Interviewer: The target is the DUF7455 domain-containing protein from Micrococcales, and the shown sequence may be one domain of it. The target's sequence is: MPTTDSKTSEVQSTERQLTLSDRCDACGAAAYVHATLSSTGLDLMFCGHHANRVEANLLPQSSRWVDDRHLLTDGPA
The starting binder is a nanobody, numbered sequentially along its chain rather than by an antibody scheme: QVQLQESGGGLVQTGGSLRLSCKASGRTSSIRSTAWSRQAPGKQREFVASIRSSGRYRYYSGSVKGRFTVSRDNAKETVYLQMNDLKPEDSAVYYCAAYIGSDDYYDGSPNYYWGRGTQVTVSS

Co-folded model of the target and the binder:
Amino acid sequence: MPTTDSKTSEVQSTERQLTLSDRCDACGAAAYVHATLSSTGLDLMFCGHHANRVEANLLPQSSRWVDDRHLLTDGPA
Amino acid sequence: QVQLQESGGGLVQTGGSLRLSCKASGRTSSIRSTAWSRQAPGKQREFVASIRSSGRYRYYSGSVKGRFTVSRDNAKETVYLQMNDLKPEDSAVYYCAAYIGSDDYYDGSPNYYWGRGTQVTVSS
């Protein structure tokens, strides 16, 4: 199967896959959104729950927003 | 409450090296990542480098292309930016910012704190 994330707006040093090793900065659950804030350059990661809460505020402030929340459907588990 | 204190800026010749420090104090255990940004005269602020507090991930902008290294010293609560092979285009005010993790993400505003910035000037 293809490793998908490399087809979106990813440039050089970003090959994150939003795997179990990528953790939500708020709660520690697996991250499904990886954002970079335009003003600070800070690199933020959120689980689906926290991404849902913050998207309206953070997306307009982000220079990059990699979003894998579609993977949270009824998936293999 | 986190305070950030930057140091290490100054005047350096092209090709030289400089190390910036960002010392955090206060509730530093809540810091999730620290980033360096810079703003050159007449330009917008741009991302330079970041490091997550776990030390697992380090990120760099293309403009610093392996010339800069971000690192941290857990014992000193300090993040460093080692800048090698400096060029005039690296001249800027360098800022650090720390993002803190919090259970009260109430409206999606991230909790982060800024340093005051330190000047780096690279002469030809």
């Amino acid at each position: 199967m293809p490793t998908t994330d490399s087809k979106t707006s990813e440039v050089q040093s970003t090959e994150r896959q939003l795997t179990l090793s990528d953790r939500c900065d708020a709660c520690g659950a697996a991250a499904y959104v990886h954002a970079t804030l335009s003003s600070t350059g800070l690199d933020l990661m959120f689980c689906g729950h926290h991404a849902n809460r913050v998207e309206a505020n953070l997306l307009p402030q982000s220079s990059r927003w990699v979003d894998d929340r579609h993977l949270l459907t009824d998936g293999p588990a | 409450q986190v305070q950030l204190q930057e140091s290490g800026g100054g005047l350096v010749q092209t090709g030289g090296s400089l190390r910036l420090s960002c010392k955090a104090s206060g509730r530093t255990s809540s810091i999730r990542s620290t980033a360096w940004s810079r703003q050159a005269p007449g330009k917008q602020r741009e991302f330079v480098a970041s490091i997550r507090s776990s030390g697992r991930y380090r990120y760099y902008s293309g403009s610093v292309k392996g010339r800069f290294t971000v690192s941290r010293d857990n014992a000193k609560e300090t993040v460093y930016l080692q800048m090698n092979d400096l060029k005039p285009e690296d001249s800027a005010v360098y800022y650090c910012a720390a993002y803190i993790g919090s259970d009260d993400y109430y409206d999606g505003s991230p909790n982060y704190y800024w340093g005051r910035g330190t000047q780096v000037t690279v002469s030809s």
How does it sit on the target?

Designer: The model gives no settled answer. It doesn't place this nanobody reliably on any one surface, so there are no starting contacts to describe. What we can name is the binder's own layout: three variable loops, CDR1, CDR2 and CDR3, carried on a framework. Every structure and every effect on binding discussed here comes from computation, not from a measurement. Each variant is compared with the reference, meaning the best design so far.

Interviewer: The first variant carries two CDR3 mutations, D103S and Y112I. What happens?

Designer: It is predicted to bind more tightly than the starting design, so it becomes the reference. There is no reliable earlier pose to compare with, but now the binder's I112 rests against the target's L42, while S103 only grazes A26 and H50. Isoleucine is greasy, as leucine is, which may help at 112. The two mutations arrive together, so neither can claim the gain.

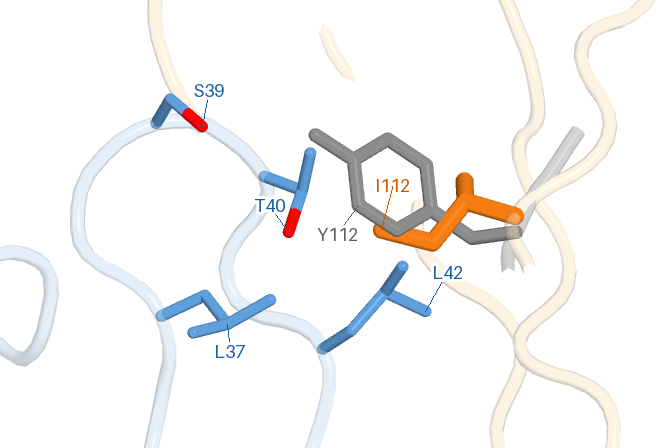
Y112I on the binder, with the old side chain gray, the new one orange, and the target's L37, S39, T40 and L42 blue. These views use one predicted model apiece and draw its polar contacts as dashes; a bond that most other predictions lack is treated as absent in the text.

Interviewer: Next come R32Y in CDR1 and Y99H in CDR3. Does the reference change?

Designer: No, the modelled interaction is about as strong as before, and the reference stays. Y32 still lies against the target's D25, as R32 does. H99 keeps what Y99 has: a hydrogen bond to D25 and contact with D25, L42 and L44. Histidine is also a polar ring, which probably explains why it can stand in. A backbone hydrogen bond from the binder's D107 to the target's N57 disappears, without a visible penalty.

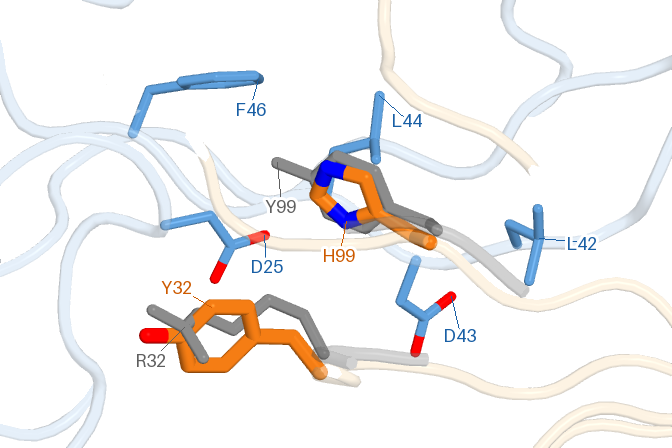
Y99H and R32Y on the binder, near the target's D25, L42, D43, L44 and F46.

Interviewer: At the same position, Y99F now, together with D107E, also in CDR3?

Designer: This variant is expected to hurt binding, and the reference is kept. F99 still covers the target's D25, L42 and L44, but its hydrogen bond to D25 is gone. Phenylalanine lacks tyrosine's hydroxyl, so that lost polar contact is a likely contributor. E107 also loses the backbone link to N57 that D107 makes, though the previous variant loses it without harm. The pair isn't separated, so some doubt remains.

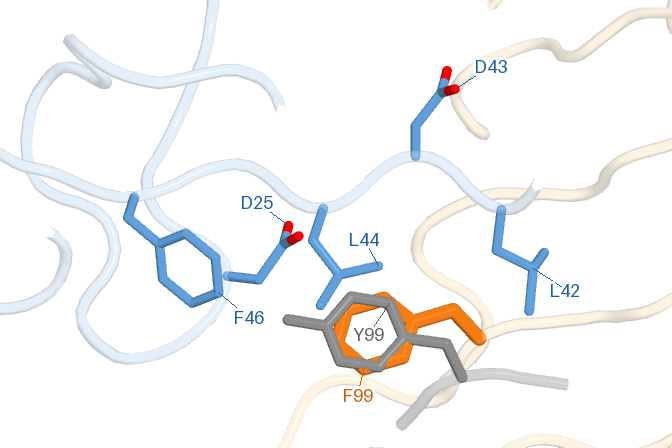
Y99F on the binder, beside the target's D25, L42, D43, L44 and F46.

Interviewer: What about A35Y in CDR1 with D107S in CDR3?

Designer: The predicted effect is negative, and the reference stands. In the reference, the small A35 sits against the target's L42, and D107 uses its backbone to hydrogen-bond N57. With both mutations in, the model no longer finds a dependable placement, so no new contacts can be read. Tyrosine is far bulkier than alanine, and crowding at 35 is a reasonable suspicion, but D107S could share the blame.

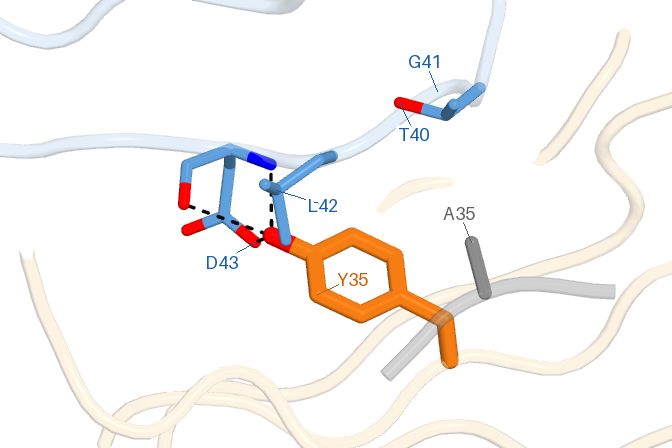
A35Y on the binder, with the target's T40, G41, L42 and D43.

Interviewer: The next variant has three mutations: R32K in CDR1, and G108D and S109P in CDR3.

Designer: No real change is predicted, so the reference carries on. K32 keeps R32's place against the target's D25, and it also keeps the positive charge. Near N57, the backbone hydrogen bonds from the binder's G108 and D107 both vanish, leaving D108 and P109 with only light contact there. Y105 also loses its contacts with A26 and F46. The contacts don't explain why those losses cost nothing.

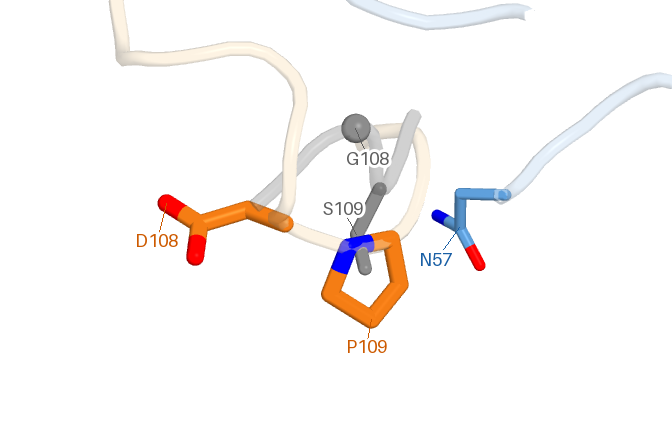
G108D and S109P near the target's N57, with the old binder laid onto the new pose.

Interviewer: Then S33D in CDR1 and S102H in CDR3?

Designer: A large predicted loss, and the reference is unchanged. The side chain of S33 hydrogen-bonds the backbone of the target's D43 and lies close against that residue, while S102 just skims D25 and A26. In the variant, the pose is no longer reliable. Aspartate is larger than serine and brings a negative charge towards the acidic D43, so S33D is a plausible culprit. S102H can't be ruled out.

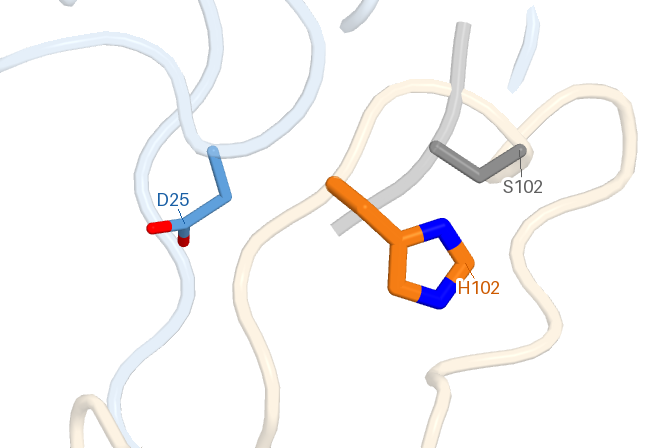
S102H on the binder, with the target's D25.

Interviewer: Position 33 again, this time S33N, paired with P110L in CDR3.

Designer: The modelled interaction gets weaker, and the reference holds. S33 has the same role as before, at the target's D43, and P110 sits against L44 and L58. Neither contact can be read in the variant, because the model loses a trustworthy pose. Asparagine is uncharged but still bigger than serine, so a lack of room at 33 may matter. Leucine at 110 is greasy enough for its neighbours, yet its own effect is hidden in the pair.

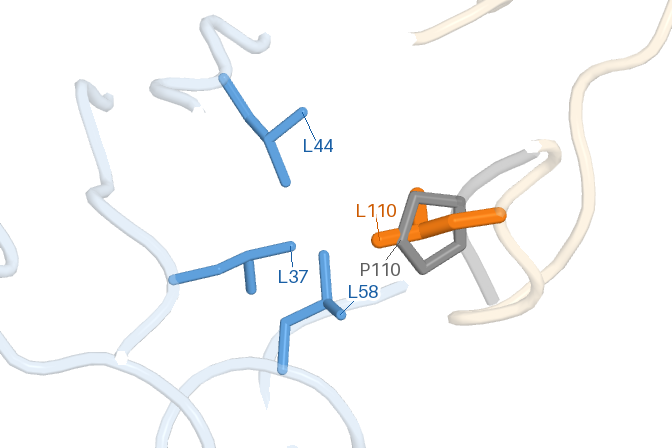
P110L on the binder, beside the target's L37, L44 and L58.

Interviewer: R52P in CDR2, with D107Y in CDR3?

Designer: This one is predicted to bind more weakly, so the reference remains. R52 does a lot in the reference: it forms a salt bridge with the target's D25, hydrogen-bonds the backbone of D43, and lies against D43 and M45. Proline has no charge with which to answer an acidic residue, which probably contributes to the loss. The variant has no dependable pose, and D107Y changes at the same time, so the split between them is unknown.

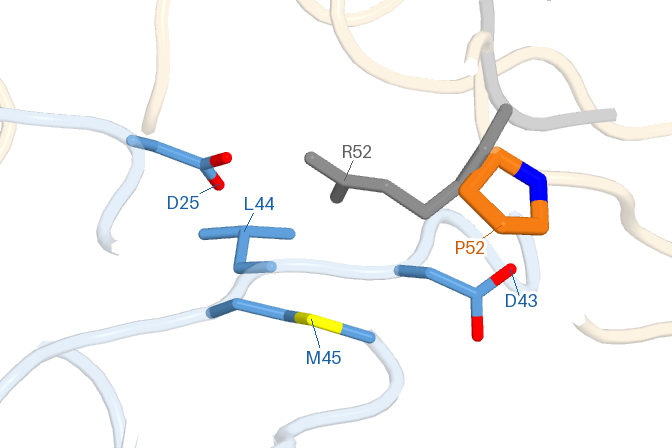
R52P on the binder, with the target's D25, D43, L44 and M45.

Interviewer: Now S50E in CDR2 and S103E in CDR3.

Designer: Binding is expected to be hurt badly, and the reference is retained. The side chain of S50 hydrogen-bonds the backbone of the target's G41; S103 makes only slight contact with A26 and H50. Once both become glutamate, the placement is uncertain. Glutamate is much larger than serine and is charged, which may be more than the site by G41 accepts. That is an inference about 50, since 103 changes too.

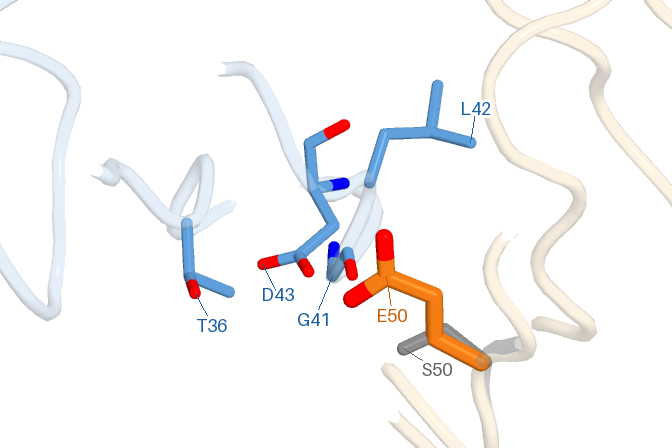
S50E near the target's T36, G41, L42 and D43, with the variant laid onto the earlier design's pose.

Interviewer: The next variant has S33T and A35T in CDR1 plus S109N in CDR3. What does the model say?

Designer: The predicted effect is strongly negative, and the reference doesn't move. S33 at the target's D43, A35 at L42 and S109 grazing N57 all lose their readable positions. Threonine keeps a hydroxyl, so at 33 the polar group alone doesn't seem to be enough. Both threonines are bulkier than what they replace, and size is the likelier problem, though three mutations together leave the blame shared.

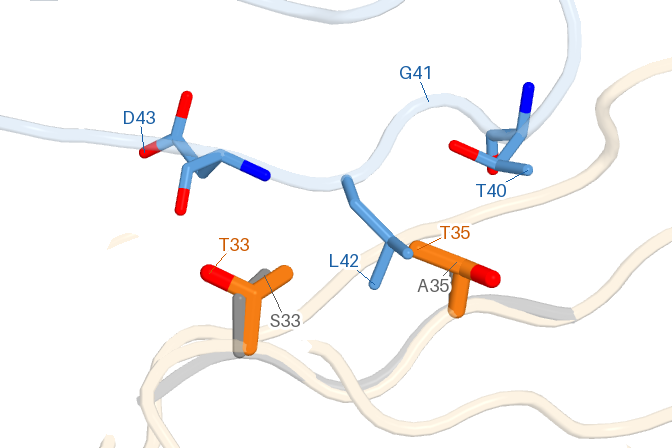
A35T and S33T near the target's T40, G41, L42 and D43, with the variant laid onto the earlier design's pose.

Interviewer: And P110V with I112D, both in CDR3?

Designer: The prediction is roughly level with the reference, which stays in place. V110 leaves the target's L44 and L58 and rests on L37 instead. D112 still lies against L42, as I112 does, and Y105 loses A26 and F46. A charged aspartate beside a leucine looks like a poor match on paper, so the contacts don't explain why the result holds steady.

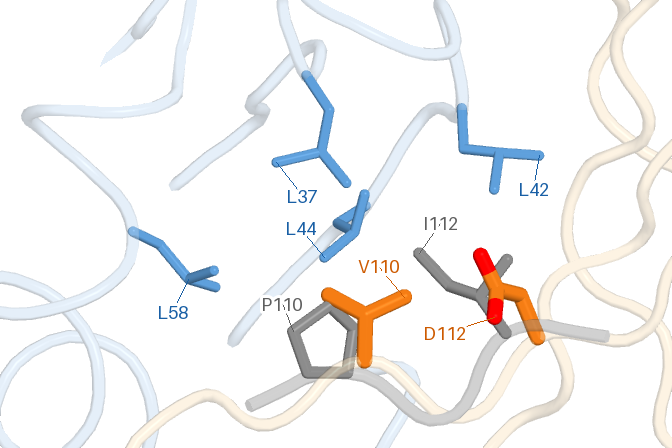
P110V and I112D on the binder, with the target's L37, L42, L44 and L58.

Interviewer: T34S in CDR1, Y59A in CDR2 and S109R in CDR3 come together next.

Designer: Little difference is predicted, so the reference is kept. Y59 touches the target's H34 and D43 and hydrogen-bonds R64; A59 makes no lasting contact, having lost the ring and the hydroxyl. S34 and R109 keep the faint contacts of the residues they replace, with L42 and N57 respectively. The contacts don't show what makes up for Y59, but in this combination its loss is tolerated.

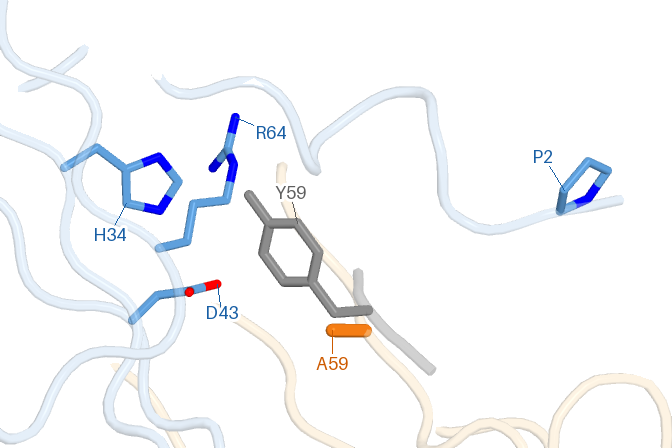
Y59A on the binder, with the target's P2, H34, D43 and R64.

Interviewer: Two neighbours in CDR3 now, I100L and G101A.

Designer: A predicted gain, and this variant becomes the new reference. The contacts at the two sites hardly differ: neither I100 nor L100 holds a steady contact with the target, and A101 lightly meets D25 just as G101 does. Both are small, uncharged changes. Nothing in the contacts explains the improvement or says which mutation matters.

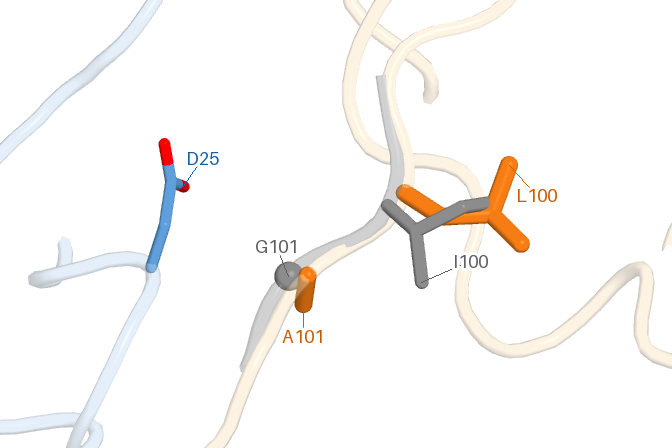
G101A and I100L on the binder, beside the target's D25.

Interviewer: Starting from that one, D107G, S109K and P110V, all in CDR3?

Designer: The modelled interaction gets stronger again, and all three mutations carry forward into the reference. V110 keeps P110's contacts with the target's L44 and L58, as suits another greasy side chain. Around N57 the hold actually thins: G107 only grazes it, K109 has no steady contact, and G108 drops its backbone hydrogen bond. So the contacts don't account for the gain, and it belongs to the set rather than to P110V alone.

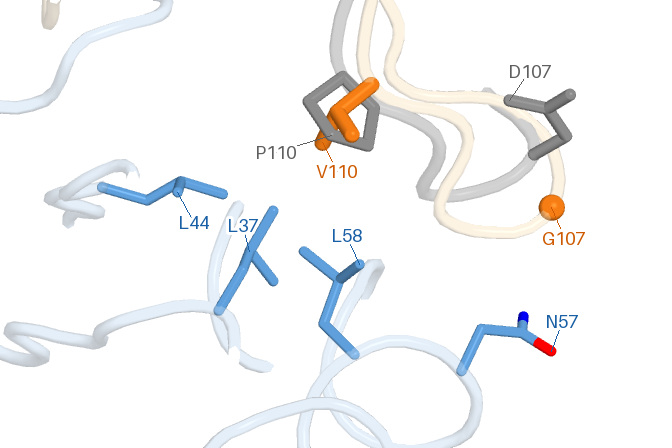
P110V and D107G on the binder, with the target's L37, L44, N57 and L58.

Interviewer: T34V in CDR1 with Y105G in CDR3?

Designer: It is predicted to bind much more weakly, and the reference stays. Y105 covers the target's A26, F46 and V54; G105 only skims H50 and R53. The binder's Y106 shifts onto F46 and V54, but that doesn't rescue the prediction. Glycine has no side chain to replace the aromatic ring, which likely explains much of the loss. V34 meets L42 as faintly as T34 does, so it looks less suspect, though it isn't tested alone.

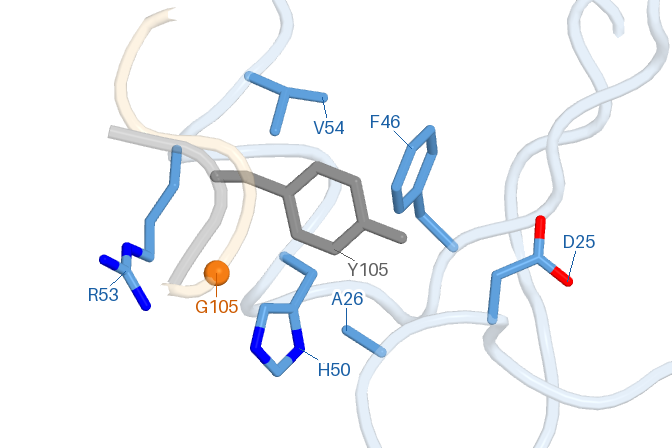
Y105G on the binder, near the target's D25, A26, F46, H50, R53 and V54.

Interviewer: R32K returns, now with R56N in CDR2.

Designer: The predicted strength is essentially unchanged, and so is the reference. K32 again keeps its place and its positive charge at the target's D25. R56 has a salt bridge with D22 that the uncharged N56 can't make. Two contacts appear elsewhere, a hydrogen bond from the binder's Y59 to D43 and a backbone one from G108 to N57, and they may offset the loss.

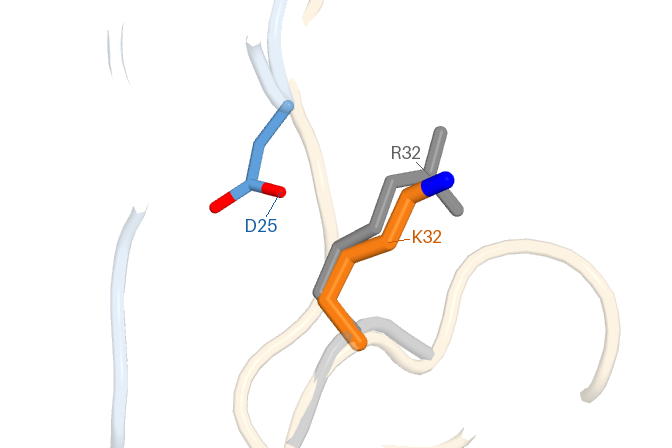
R32K on the binder, with the target's D25.

Interviewer: And R58I in CDR2, with S103D and G107D in CDR3?

Designer: The prediction barely shifts, and the reference is retained. Neither R58 nor I58 holds a steady contact with the target. S103 only brushes H50 and R53, and D103 gives that up; D107 touches N57 as lightly as G107 does. These sites carry little of the modelled interface, which fits the flat result.

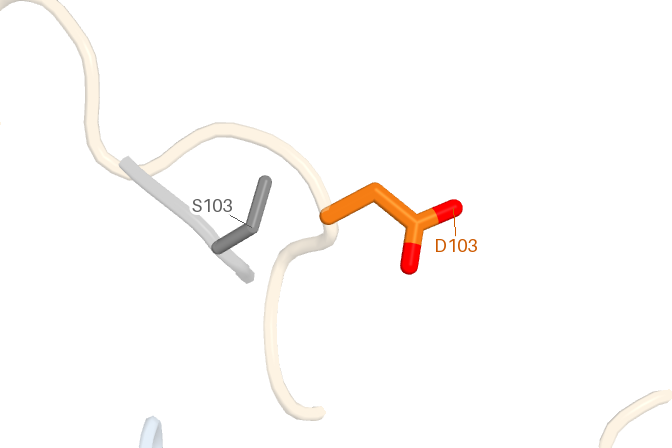
S103D on the binder, with the old binder laid onto the new pose and no target residue near enough to draw.

Interviewer: Which design ends up as the overall best?

Designer: The variant with D107G, S109K and P110V, which also carries D103S, Y112I, I100L and G101A. It is predicted to bind far more tightly than the starting design, with moderate confidence in the modelled interface. Its sequence is: QVQLQESGGGLVQTGGSLRLSCKASGRTSSIRSTAWSRQAPGKQREFVASIRSSGRYRYYSGSVKGRFTVSRDNAKETVYLQMNDLKPEDSAVYYCAAYLASSDYYGGKVNIYWGRGTQVTVSS

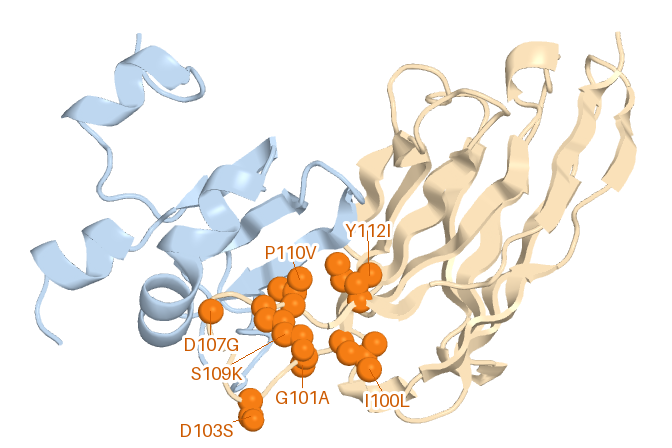
The whole final complex, with the target pale blue, the binder pale orange, and the side chains that differ from the start shown as orange spheres.

Interviewer: So what does this target want from a binder?

Designer: The predictions favor a binder that answers two features of the surface: the acidic residues D22, D25 and D43, and the greasy patches around L42, L44 and L58 and around A26, F46 and V54.

On the binder, positions 33, 35 and 50 favor small side chains. S33 and S50 also hydrogen-bond the target's backbone, at D43 and G41. Every larger replacement tried there falls in a variant with a predicted loss, though always alongside other mutations. Position 52 favors a positive charge for D25 and D43, and R52P, tested with D107Y, is the warning. At 32, arginine, lysine and tyrosine all appear acceptable.

In CDR3, position 99 favors a ring that can also hydrogen-bond D25: histidine holds up in its variant, while phenylalanine falls in one that is predicted to be weaker. Position 105 favors a large aromatic over A26, F46 and V54. Position 110 suits a compact greasy residue, proline or valine, against L44 and L58. Isoleucine at 112 fits L42, although aspartate is tolerated in one combination.

Some contacts look more dispensable than they appear. Y59 and R56 can each be replaced without a predicted loss, at least in the combinations tried, and the light touches on N57 come and go. The things to avoid are bulk at 33, 35 or 50, losing the charge at 52, and stripping the ring from 105.